Target, a MazF domain toxin from a bacterial toxin-antitoxin system: MQNKSMAFFYLTPEFYEKYKNCKEILQKQKRPYAVHLIRYNNLIFAIPVRSNINHNFSYKTVGNKGLDFTKTVIIIDEKYLSNNKAVINHEEYLKLDKNRKFIEKKMLSYLKIYKKALKTPDTNKNKTILSKSALQYFHKELGI

Starting antibody Fv: VH: EVTLKESGPALVKPTQTLTLTCTFSGFSFSTFGVNVGWIRQPPGKALEWLANIDWDDDKFYNPSLKNRLTISKDTSKNQVVLTMTNMDPVDTATYYCARGFLNLFRVWGQGTMVTVSS VL: DIQMTQSPSSLSASVGDRVTITCLASEDISNWLAWYQQKPGKAPKLLIYAADNLQSGVPSRFSGSGSGTDYTLTISSLQPEDFATYYCQQYNSLPQTFGGGTKVEIK

The site combined a hydrophobic patch (target F9, V35, L37 and I44), a largely polar stretch from R39 to N42, and the acidic pair D77 and E78. VH covered the patch and formed salt bridges with R39 and both acids, while VL lay against target I76, K140 and E141.

Binder residues are labeled VH or VL, and numbering is sequential along each chain. All structures and binding changes described here were predicted by computation, not observed in experiments.

## Variant 1: VL N31D

VL N31, in CDR-L1, rested against target K140. Its change to aspartate was modeled and appeared to impair binding severely. No reliable binding arrangement emerged, so the contacts could not explain why an acid near a lysine fared so poorly. The starting design remained the parent sequence, the one on which further changes were made.

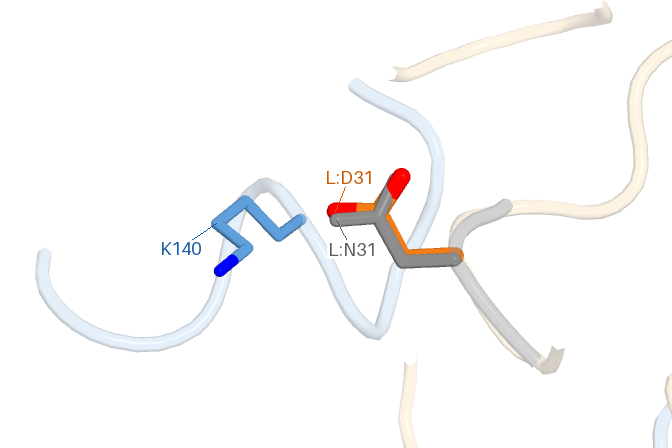
VL N31D beside target K140, with the old side chain in gray, the new one in orange and the target in blue. In every panel, a dashed line is a polar contact in that particular model; the discussion ignores those that don't recur across predictions.

## Variant 2: VH D54W

VH D54, in CDR-H2, formed a salt bridge with target R39. With tryptophan there, predicted affinity increased, and this variant became the parent sequence.

The indole lay against R39, plausibly offering a cation-π interaction while nearby VH D56 still supplied a countercharge. VH N103 gained a hydrogen bond to the R39 backbone, and VH F32 and L102 reached target A7 and N42, respectively. VL D52 lost its salt bridge with target K140.

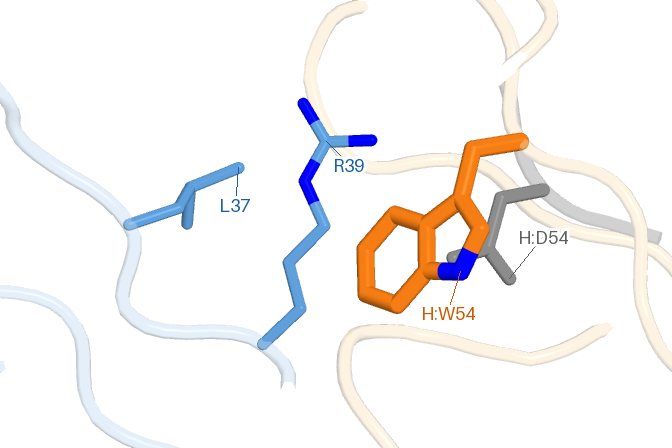
VH D54W with target L37 and R39.

## Variant 3: VL N53R

VL N53, in CDR-L2, only grazed target K18 and I76. Predicted binding by the arginine variant trailed far behind that of the parent sequence, which was kept. The arginine settled against I76, but its positive charge may have been unwelcome near K18.

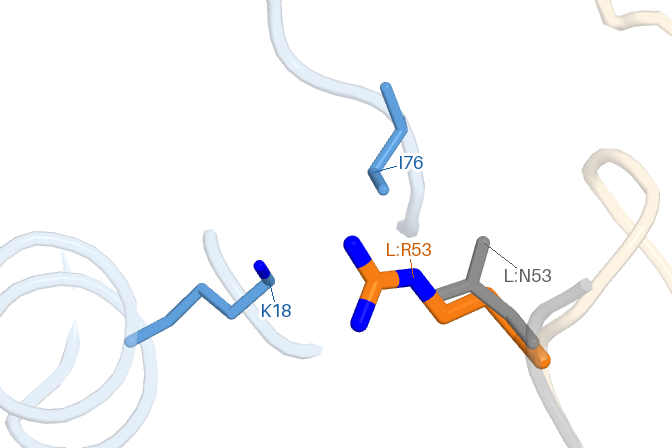
VL N53R with target K18 and I76.

## Variant 4: VL Y91T

VL Y91, in CDR-L3, leaned on target N42. When threonine was modeled there, binding appeared essentially unaffected, and the change was not adopted.

The threonine's backbone hydrogen-bonded to N42 and VH W54 reached target L37, while VH N103 lost its bond to the target R39 backbone. These gains and losses may have canceled.

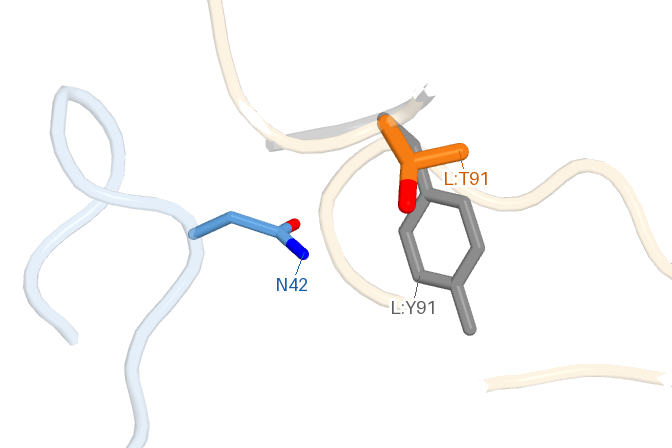
VL Y91T with target N42.

## Variant 5: VL Y91T and N92H

The same replacement of VL Y91, which contacted target N42, was paired with histidine at VL N92, which skimmed target Y40, N41 and N42. Computed affinity roughly matched that of the parent sequence, and neither change was kept.

VL T91 again bonded to N42 through its backbone, and the bond from VH N103 to target R39 was again lost. The histidine stayed as peripheral as the asparagine, probably explaining its lack of effect.

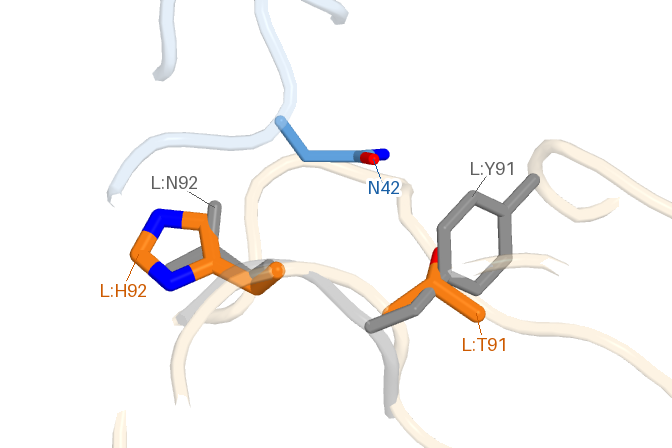
VL Y91T and N92H with target N42.

## Variant 6: VL W32M

VL W32, in CDR-L1, contacted target N42, L43, I76 and E141 and hydrogen-bonded to the E141 backbone. Modeled binding by the methionine variant fell far short of that of the parent sequence.

Methionine retained only the packing against E141, and VL Y91 and VH N103 also lost contacts. A flexible chain probably could not replace the indole's broad face and hydrogen bond donor.

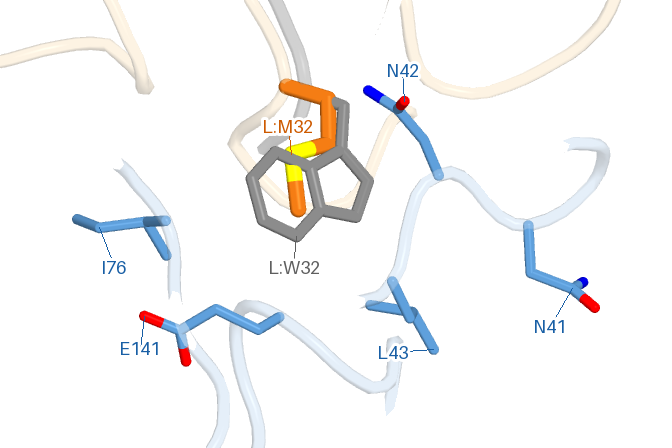
VL W32M with target N41, N42, L43, I76 and E141.

## Variant 7: VL W32I

The same tryptophan, spanning target N42, L43, I76 and E141, was changed to isoleucine. In the model, this appeared to impair binding.

Isoleucine touched only N42. VH W54 gained contact with target L37 and VL D52 regained its bridge to target K140, but these apparently did not make up for the missing ring.

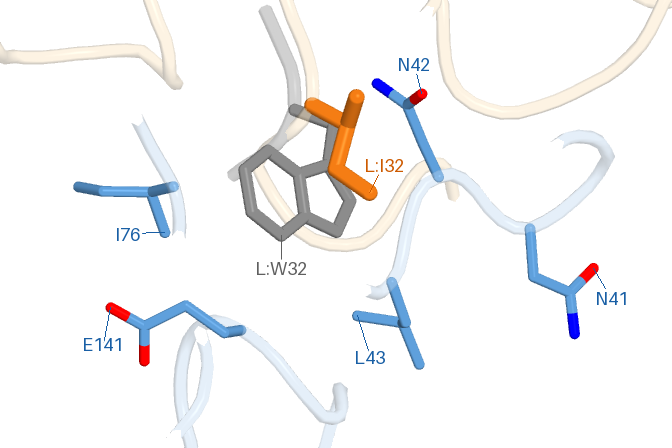
VL W32I with target N41, N42, L43, I76 and E141.

## Variant 8: VH F101S

VH F101, in CDR-H3, sat against target I44, D77 and E78. With serine in its place, predicted affinity dropped sharply relative to the parent sequence.

The variant could not be placed reliably on the target, leaving its contacts unknown. A small polar group presumably could not cover I44 and the aliphatic parts of the acids as the ring had.

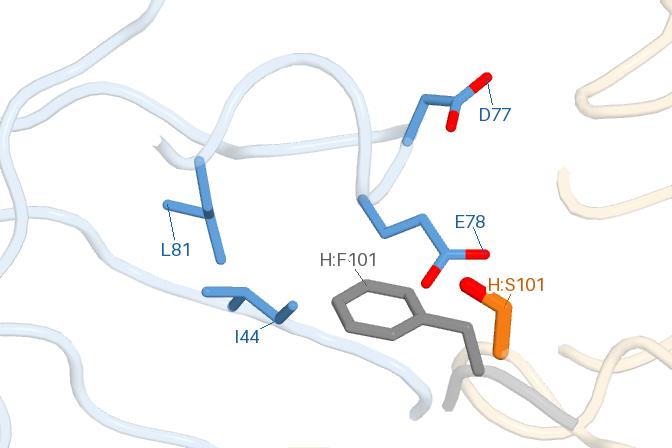
VH F101S, superimposed on the parent's pose, with target I44, D77, E78 and L81.

## Variant 9: VL W32S

Serine replaced VL W32, the ring that lay across target N42, L43, I76 and E141. Computed binding trailed that of the parent sequence, which still carried only VH D54W.

Serine hydrogen-bonded to N42, while the VH N103 backbone lost its own bond to that residue. All three replacements gave up L43, I76 and the E141 backbone bond, a likely shared cause, although the contacts did not clearly explain why methionine fared worst.

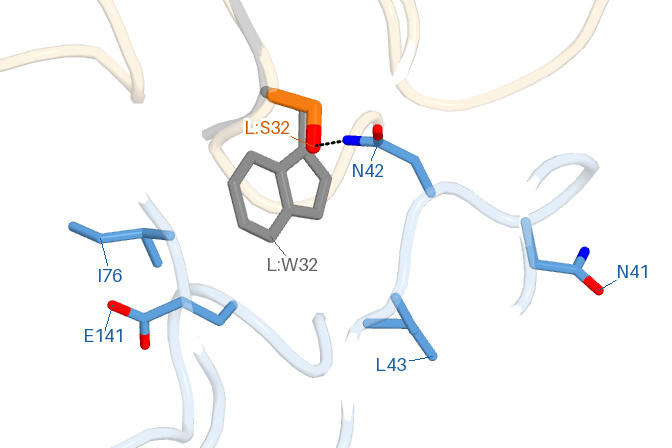
VL W32S with target N41, N42, L43, I76 and E141.

## Variant 10: VH L102G

VH L102, in CDR-H3, pressed against target N42 and I44. Glycine was modeled there and appeared to enhance binding, so the change joined the parent sequence.

Glycine made only faint contact with target L37, N42 and I44, and VL L94 lost target Y40. However, VH W54 gained target L37 and VH F101 gained target L81. Less bulk or a freer backbone may have let these rings seat better.

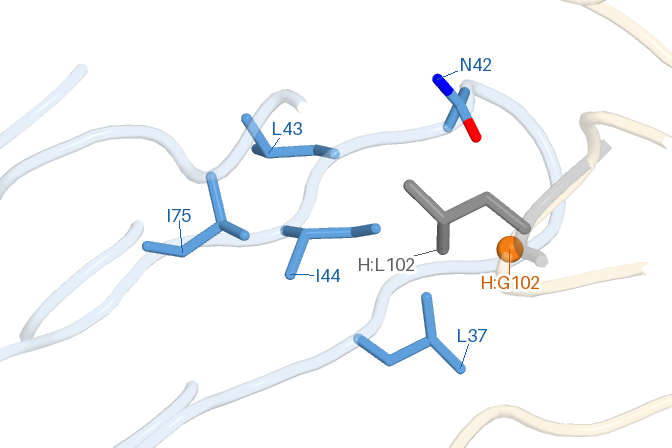
VH L102G with target L37, N42, L43, I44 and I75.

## Variant 11: VH F29L and T31R

Neither VH F29 nor VH T31, both in CDR-H1, touched the target consistently. With leucine and arginine in their respective places, predicted affinity rose, and both entered the parent sequence.

VH R31 formed a salt bridge with target E78 and hydrogen bonds to the backbone of target S82 and N83. VH F32 exchanged target M6 for H36, while VH L29 made no lasting contact. Arginine seemed the likelier contributor, but neither change was tested alone.

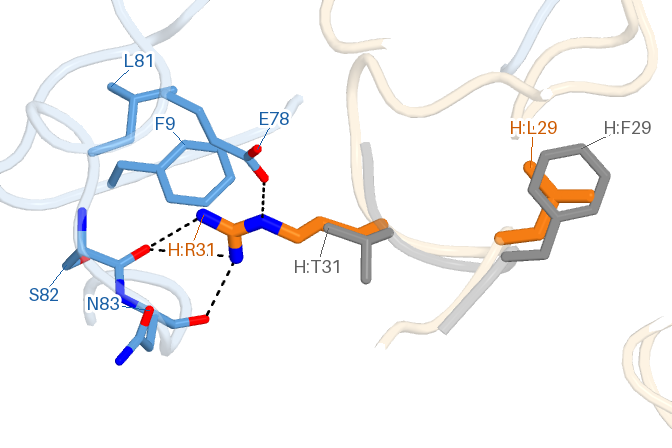
VH F29L and T31R with target F9, E78, L81, S82 and N83.

## Variant 12: VH D57Y

VH D57, in CDR-H2, had no stable partner on the target. Predicted binding by the tyrosine variant fell below that of the parent sequence, so aspartate stayed.

Tyrosine reached target M1, and VH F32 shifted from target H36 to S5 and M6. VH R31 traded its bonds to the target S82 and N83 backbone for a different bond to N83. The new contact may have come at the cost of displacing CDR-H1.

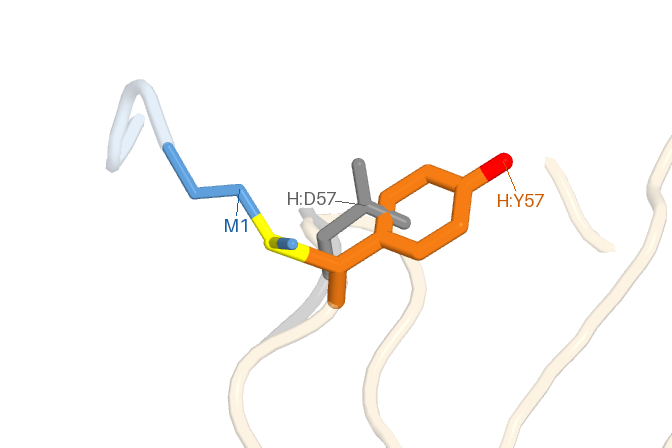
VH D57Y with target M1.

## Variant 13: VH W54D

VH W54 now lay against target L37 and R39. A return to aspartate was modeled and appeared to weaken binding, so tryptophan was retained.

The salt bridge with R39 returned, but the L37 contact disappeared, VH F101 lost target L81, and VH N103 lost its bond to the R39 backbone. Together with variant 2, this suggested that aromatic surface mattered more here than charge.

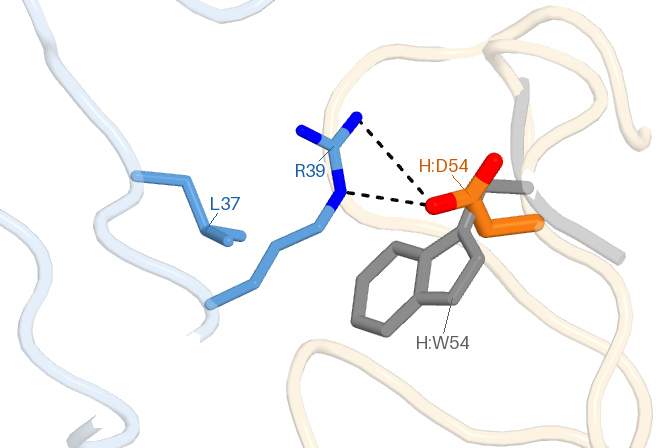
VH W54D with target L37 and R39.

## Variant 14: VH D58E

VH D58, in CDR-H2, touched target M1 and R39 and formed a salt bridge with the latter. With glutamate, predicted affinity stayed about level with that of the parent sequence, which was kept.

The longer acid contacted R39 without the bridge, and VH W55 lost target L37. Why these losses cost so little was unclear, though other CDR-H2 residues may have held R39 adequately.

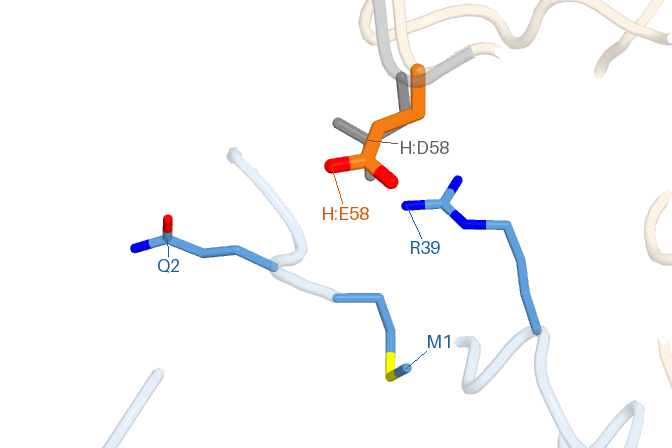
VH D58E with target M1, Q2 and R39.

## What the predictions favored

The best design was variant 11, which carried VH F29L, T31R, D54W and L102G with VL unchanged. It was predicted to bind far better than the starting design.

Its sequence: VH: EVTLKESGPALVKPTQTLTLTCTFSGFSLSRFGVNVGWIRQPPGKALEWLANIWWDDDKFYNPSLKNRLTISKDTSKNQVVLTMTNMDPVDTATYYCARGFGNLFRVWGQGTMVTVSS VL: DIQMTQSPSSLSASVGDRVTITCLASEDISNWLAWYQQKPGKAPKLLIYAADNLQSGVPSRFSGSGSGTDYTLTISSLQPEDFATYYCQQYNSLPQTFGGGTKVEIK

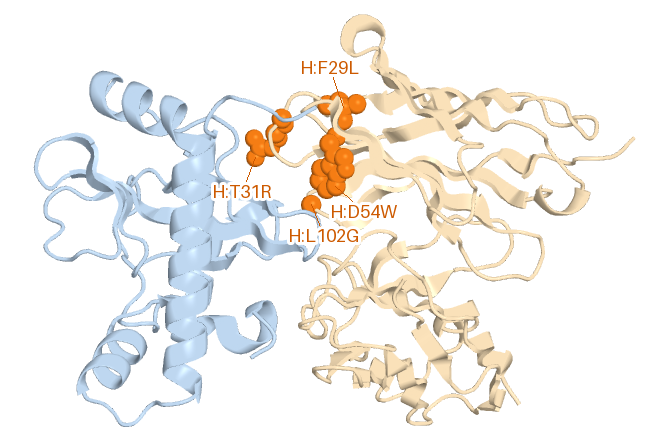
The final complex, with the target in pale blue, the binder in pale orange and the side chains that differ from the start as orange spheres.

The predictions favored an interface carried by aromatic side chains: VH F101 on target I44, E78 and L81, VH W54 on target L37 and R39, and VL W32 on target N42, I76 and E141. VH F32, never varied, covered much of the hydrophobic patch. Beside VH F101, glycine was preferred to leucine at position 102.

Complementary charges surrounded these rings. VH R31, R99 and R106 met target E78 and D77, and VH D56 and D58 met target R39, although most of these pairings were not tested individually. Glutamate at VH 58 and threonine at VL 91, with or without histidine at VL 92, were tolerated without benefit.

The predictions argued against shrinking VL W32 or VH F101, returning VH 54 to aspartate, placing tyrosine at VH 57, and replacing the neutral asparagines with aspartate at VL 31 or arginine at VL 53.